# Editing a minibinder against a RimJ/RimL acetyltransferase

The target is a RimJ/RimL family protein N-acetyltransferase from Actinomycetes: MPDLTAFDQPVGDLVPGWGPRQPTDPPADVAAMEAMVEATLSAPGMETMVLRPLGGTAAGLASFMRIDPGFGQVEVAGVLYARSLQRTRAATEAIHLLARHVFETLGYRRFEWKCDSLNEASRRAARRLGFTYEGRFRQHMVIKGRNRDTDWFSITDGEWPAVRAAHEQWLDPANFDEDGRQRSSLSEAVGGL

The starting design is a 63-residue minibinder: MSNVEIIPLSSSKHKADFIRSDDGILLVLSFSDSPEDRELADDIIKFARDADVNVRVLIYFRR

The predicted pose of the binder on its target:
């Protein structure tokens, strides 16, 4: 008998910036559950990774999407951090390691970050991490009757050595004092590129 | 030395998908029915409760 585990635990009020999209209703029975899972297993082109801080338990997720080995490009998406991981060196290092894998192991040419244009936090995160803004796809999607414009950001292989150096400079233990405060910001390191 | 470990779920043992909504996400996971995978699934459920967005988790343990 498949183990049907689902929990409905709202962790707060409605999160602004997601836009109105109705979730799929929970499956009505085991057969509907198995159909949803099989559709998920058959879906191509997504690789999900768990982020586990050193000395801790799993505290985040990120996924590679739109993986195209022919053009050497991939998107990072589905970035979800527990509050304990947010605003930590580990959170920044996670994206840095994904980018290193993309450029240095896979030899890809382009690493993408996309977000709803209304998601100011995601736009700030992309810029802080050294992604270059490329444009806004106006009226890109309709989600539950609401328009979504999508902002597109990228790092290219030609940019990666300088972006990597900025990440490494910021992550260096010497950039942090005894209280764990950064001496220089990552935005400053990236901005000097 | 890394402050974070990256654990891929893209093997034949694991699959994941995200369904976005206006009030959060639905995280659909398919794991093997092993103690190792059950421990990882439990960790994911716990941190989903500690996220800034509303996360609902649906986990299917395959035989």
């Amino acid at each position: 008998m498949p183990d049907l585990t689902a929990f409905d635990q709202p962790v707060g009020d409605l999160v602004p910036g997601w836009g109105p999209r109705q979730p799929t209703d929970p499956p009505a029975d085991v057969a509907a559950m198995e159909a949803m899972v099989e559709a998920t297993l058959s879906a191509p082109g997504m690789e999900t990774m768990v982020l586990r801080p050193l000395g801790g338990t799993a505290a985040g997720l990120a996924s590679f999407m739109r993986i195209d080995p022919g053009f050497g490009q991939v998107e990072v998406a589905g970035v979800l951090y527990a509050r304990s991981l947010q605003r930590t060196r580990a959170a920044t290092e996670a994206i840095h390691l994904l980018a290193r894998h993309v450029f240095e192991t896979l030899g890809y040419r382009r690493f993408e970050w996309k977000c709803d244009s209304l998601n100011e936090a995601s736009r700030r995160a992309a810029r802080r991490l050294g992604f270059t803004y490329e444009g806004r796809f106006r009226q890109h999607m309709v989600i539950k009757g609401r328009n979504r414009d999508t902002d597109w950001f990228s790092i290219t292989d030609g940019e990666w050595p300088a972006v990597r150096a900025a990440h490494e400079q910021w992550l260096d233990p010497a950039n942090f004092d005894e209280d764990g405060r950064q001496r220089s910001s990552l935005s400053e390191a990236v901005g000097g590129l | 030395m890394s402050n974070v470990e990256i654990i891929p779920l893209s093997s034949s043992k694991h699959k994941a998908d995200f369904i976005r909504s206006d009030d959060g996400i639905l995280l659909v996971l398919s794991f093997s029915d092993s103690p190792e995978d059950r421990e990882l699934a439990d960790d994911i459920i716990k941190f989903a409760r500690d996220a800034d967005v509303n996360v609902r988790v649906l986990i299917y343990f395959r035989r």

The site centres on a target strand running from E47 to P53. Nearby lie a second strand carrying A59 to L61, a loop with L80 and A82, and helices bearing V37, L41 and A90 to L98. The binder lays its first strand alongside the central one and brings its other strands and a helix against the surrounding surface.

All structures and binding effects here come from computation, with nothing measured. Each mutant is compared with the working design, the best one so far.

1. The binder's E5, in its first strand, makes a salt bridge with target R52, and its loop residue S10 rests on target E47. Is predicted binding lower or higher after E5Q and S10I? Lower. Q5 keeps the backbone hydrogen bond to R52, and I10 still meets E47. The lost charge pair is a likely cause, though both edits could contribute.

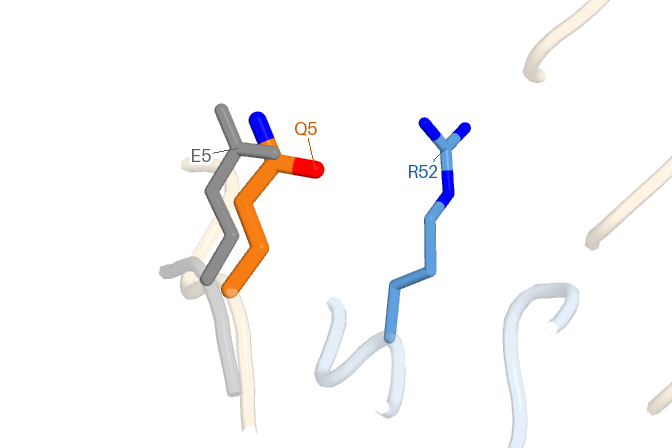
E5Q beside target R52, with the old side chain gray, the new one orange and the target's residues blue. Here and below, any dashes link polar atoms that lie close in one sampled model; only those that persist from model to model count as bonds in the text.

2. In the first strand, the binder's I7 pairs its backbone with target V50 and leans on R52. In the second, K15 lies against target L41. Does the I7V/K15F mutant lose predicted affinity? Yes, a great deal, and no reliable bound structure emerges. Valine may cover R52 less well, or a rigid ring may not fit where flexible lysine did.

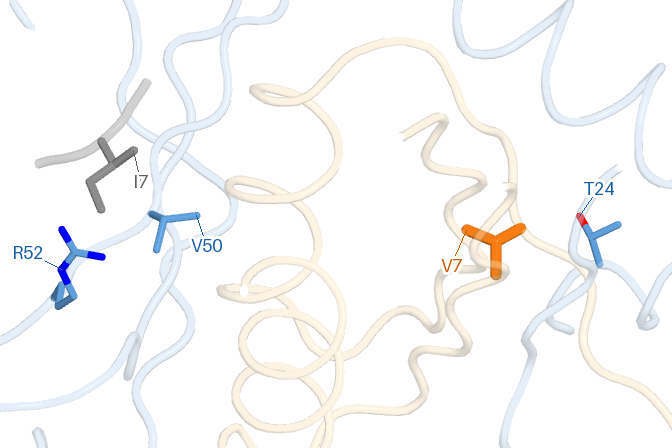
I7V laid onto the earlier design's pose, with target T24, V50 and R52.

3. The binder's I19 and R56, in its second and fourth strands, make no lasting target contact. What do I19E and R56K do to complex formation? They are predicted to leave it essentially unaffected. The binder shifts, E19 stays clear, and K56 only grazes target L14 and V15. Both positions seem peripheral, so the working design stands.

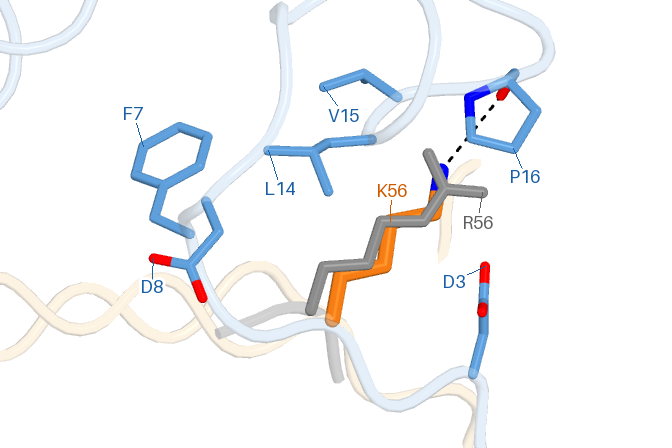
R56K near target F7, L14 and V15.

4. The binder's V28, in the third strand, sits against target T40, while L40 in its helix brushes target V50 and A58. Is predicted binding lower or higher after V28A and L40V? Much lower, with no dependable docking arrangement. Both edits shrink hydrophobic side chains, which may leave gaps at the interface or within the binder itself.

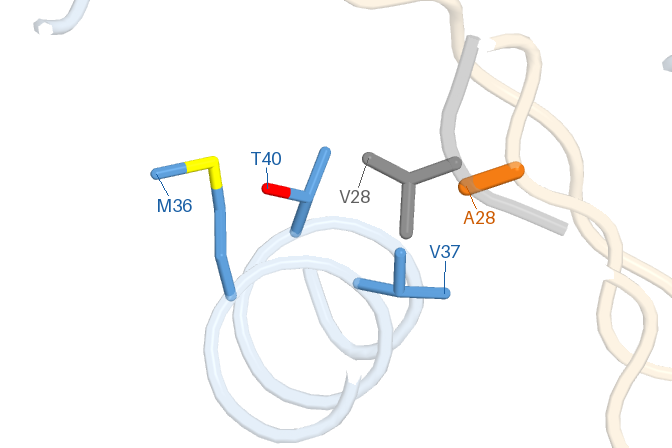
V28A beside target M36, V37 and T40.

5. The binder's V4, in the first strand, nestles among target L51, R52, A90, E93 and A94, and its loop residue D22 touches target K144. Does the V4P/D22P mutant lose predicted affinity? Yes, heavily, and the complex cannot be modelled with confidence. Proline lacks an amide hydrogen and restricts the backbone, so P4 plausibly distorts the pairing strand. P22 may add strain of its own.

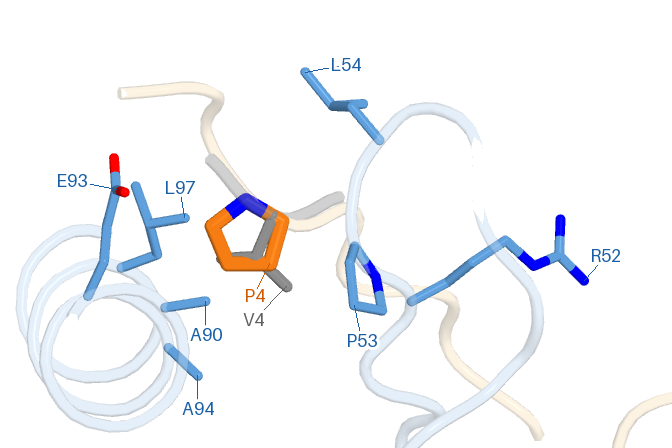
V4P among target R52, A90, E93 and A94.

6. D50, in the binder's helix, forms a salt bridge and a backbone-directed hydrogen bond with target R83. The binder's V55, in the fourth strand, skims target Q9 and L80. How do D50S and V55I affect complex formation? It is predicted to be favoured, and both edits enter the working design. S50 lets go of R83, I55 still skims L80, and the binder moves, bringing its I6 against target A94. The new seating may help, but the contacts offer no clear explanation.

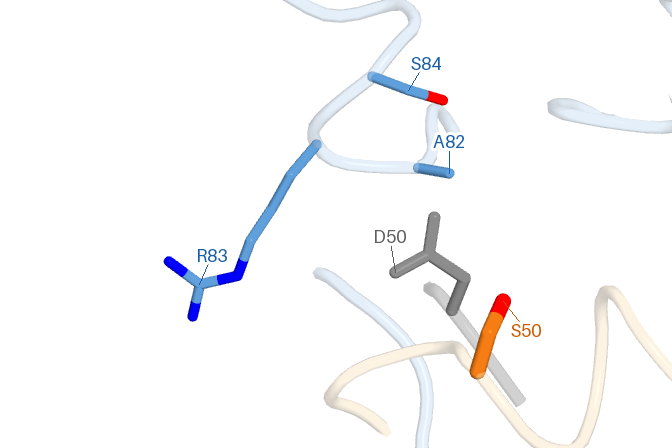
D50S beside target A82, R83 and S84.

7. The binder's I25, in the third strand, contacts target L14 and L80, and its loop residue V53 just reaches target Q9. Is predicted binding lower or higher after I25K and V53D? Far lower. Neither new residue holds a contact, the binder shifts, and its D43 loses a salt bridge to target R52. Charges are costly to bury, so they probably suit this leucine-lined area poorly.

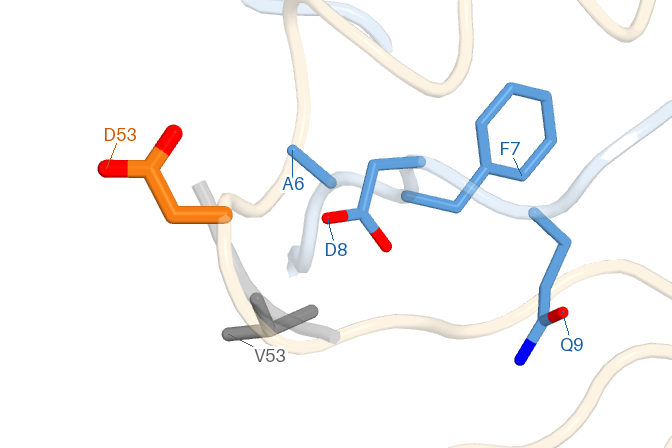
V53D near target F7, D8 and Q9.

8. The binder's N3, just before the first strand, hydrogen-bonds to target E93 and the L54 backbone and touches A90. Its A16, in the second strand, lightly meets target L41, M46 and T48. Does the N3R/A16Y mutant lose predicted affinity? Yes, by a wide margin. R3 gains a salt bridge to E93 but sits near the target's positive R89. Y16 adds packing and hydrogen bonds along target M46 to T48, and the binder is displaced. Charge repulsion or tyrosine's bulk may outweigh the added contacts.

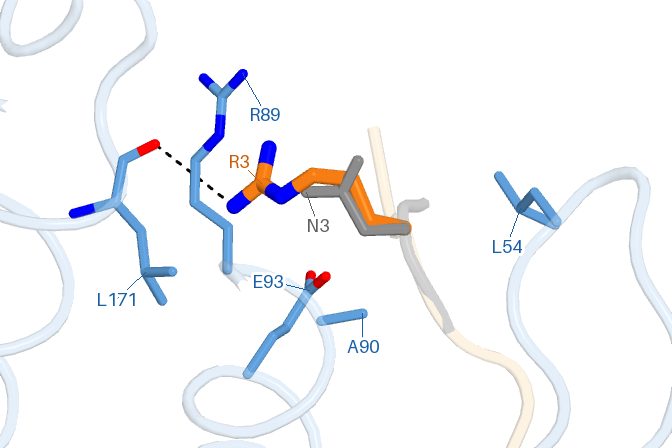
N3R among target L54, R89, A90 and E93.

9. F47, in the binder's helix, spreads its ring over target A58 to L61 and A82, while the binder's I7 adjoins target V50 and R52. What happens to complex formation with I7V and F47V? It is predicted to be strongly disfavoured, with no trustworthy pose. Valine probably cannot cover the ring's broad footprint. However, I7V was also in mutant 2, so F47V cannot take the blame alone.

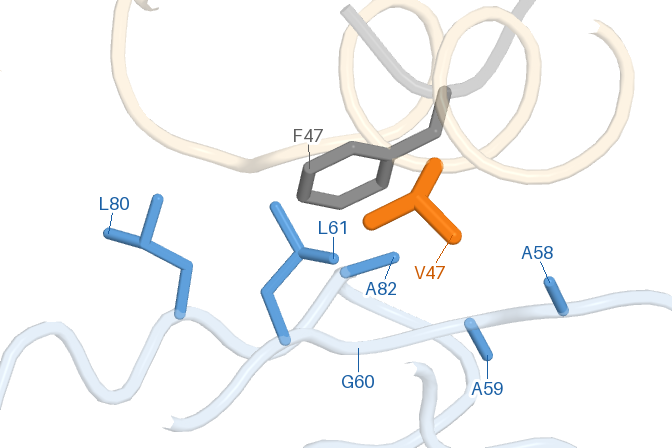
F47V against target A58 to L61, L80 and A82.

10. Near the binder's N-terminus, S2 brushes target L54 and E93. Its A51, in the loop after the helix, has no stable contact. Is predicted binding lower or higher after S2D and A51V? Higher, and both are carried forward. D2 remains marginal, but V51 now reaches target A82, and the binder's V53 settles on target L80. Extra hydrophobic packing is the likely benefit, although neither edit is tested alone.

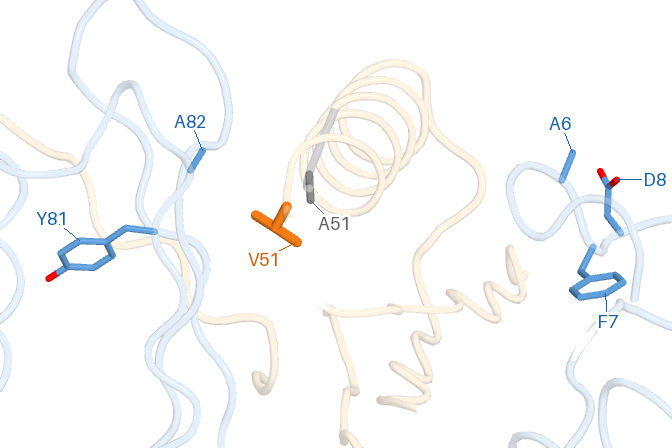
A51V near target F7, Y81 and A82.

11. The binder's E5 still pairs its charge with target R52, and its S10 lightly touches target M46 to T48. Does the E5R/S10K mutant lose predicted affinity? Yes, sharply. K10 lies against target E47, while R5 keeps only the backbone bond and puts a positive charge beside R52. Together with mutant 1, this suggests that position 5 wants an acid, though position 10 changes both times.

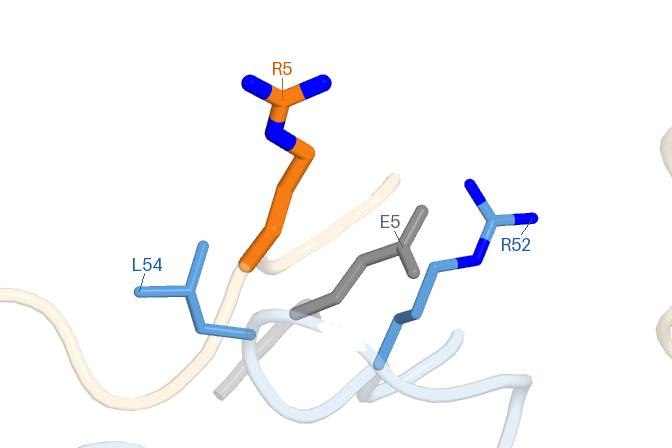
E5R beside target R52 and L54.

12. The binder's N3 bonds to target L54 and E93, and its F18, in the second strand, rests on target M46, T48 and S63. How does complex formation respond to N3Q and F18E? It is predicted to be about the same, and neither edit is kept. Q3 retains the backbone bonds and touches target R89, A90 and E93. E18 still meets M46 and hydrogen-bonds to S63, perhaps making up for the lost ring.

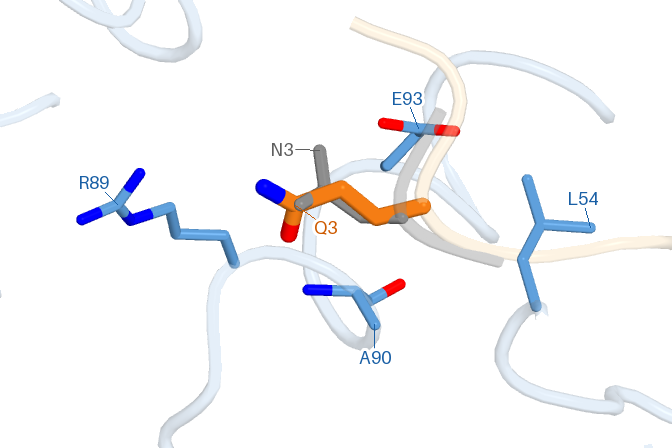
N3Q among target L54, R89, A90 and E93.

13. The binder's terminal M1 lies on target H96 and L171, and its K15 on target L41. Is predicted binding lower or higher after M1I and K15L? Substantially lower. I1 only grazes target E93 and L171, L15 moves onto target M36, V37 and T40, and the binder's F18 loses target M46 and S63 as the pose changes. Long, flexible side chains may fit both spots better than branched ones.

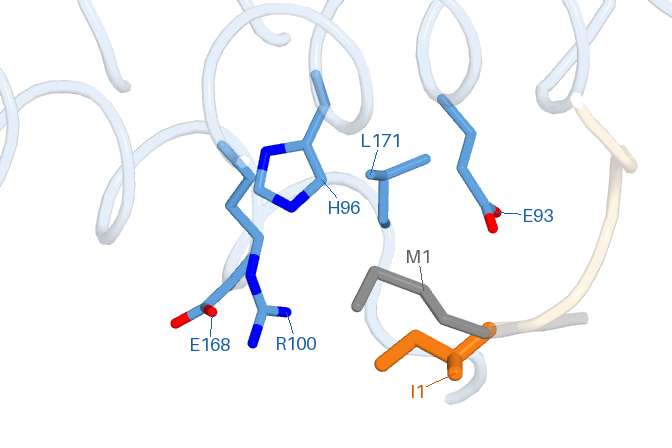
M1I near target E93, H96 and L171.

14. The binder's D17, in the second strand, touches target P44 and hydrogen-bonds to the G45 backbone, while its F47 covers target A58 to L61, L80 and A82. Does the D17S/F47Y mutant lose predicted affinity? No, it is roughly preserved, and the working design is unchanged. The binder shifts and S17 meets target T40 and L41. Y47 keeps most of the ring's packing and bonds to the backbone of L61 and L80, suggesting that either aromatic fits.

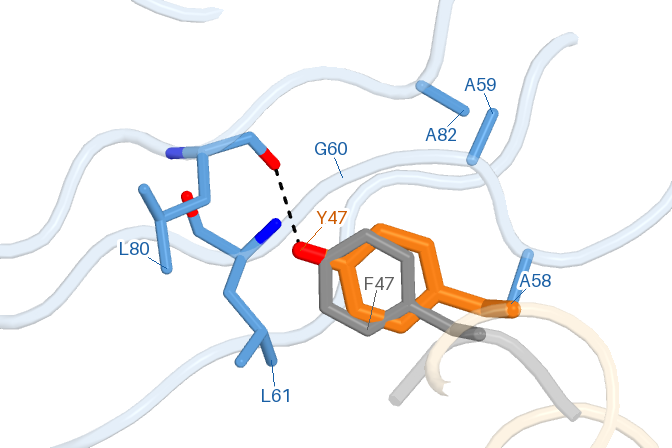
F47Y against target A58 to L61, L80 and A82.

15. The binder's R20, in the second strand, has no consistent target contact, and its Y60, in the fourth, sits on target E34 and V37. What do R20P and Y60L do to complex formation? It is predicted to be favoured, and both edits are kept. L60 touches the same two residues, and P20 remains off the target. Proline might stiffen the binder, or leucine fit more snugly, but the contacts do not account for the gain.

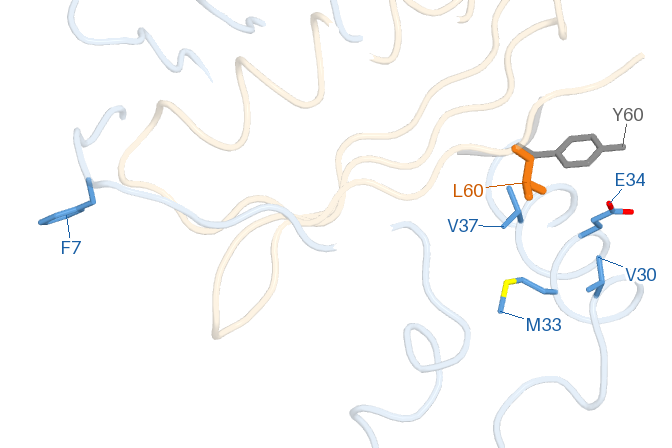
Y60L beside target M33, E34 and V37.

The best design carries S2D, R20P, D50S, A51V, V55I and Y60L. It has a confidently modelled interface and is predicted to bind far better than the start: MDNVEIIPLSSSKHKADFIPSDDGILLVLSFSDSPEDRELADDIIKFARSVDVNIRVLILFRR

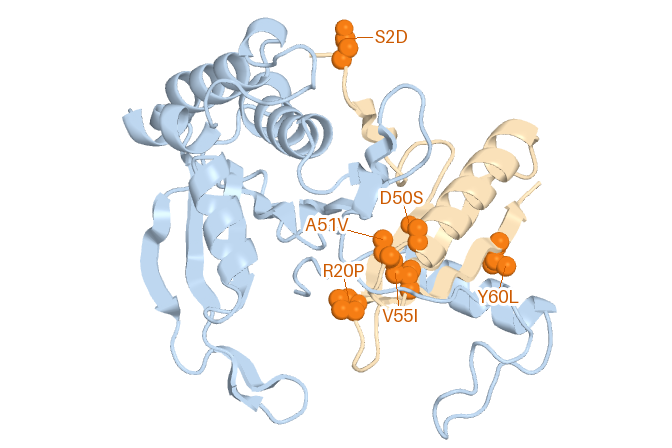
The final complex, with the target pale blue, the binder pale orange and side chains that differ from the start as orange spheres.

So what does this target want? The predictions favour a binder whose residues 3 to 9 pair their backbone with target L54, R52, V50 and T48. Along that stretch, they favour a neutral amide at 3, an acid at 5 facing target R52, and hydrophobic side chains at 4, 6 and 7. Binder position 47 suits an aromatic ring over target A58 to L61. Aliphatic residues at binder positions 51, 53 and 55 cover target L80 and A82, and those at 28, 58 and 60 gather around target V37.

Because edits came in pairs, the cautions are inferences. The predictions argue against proline in the pairing strand, positive charge at binder positions 3 and 5, charges at 25 and 53, and bulk at 16. They also favour keeping the binder's M1 and K15, and not shrinking its I7, V28, L40 or F47.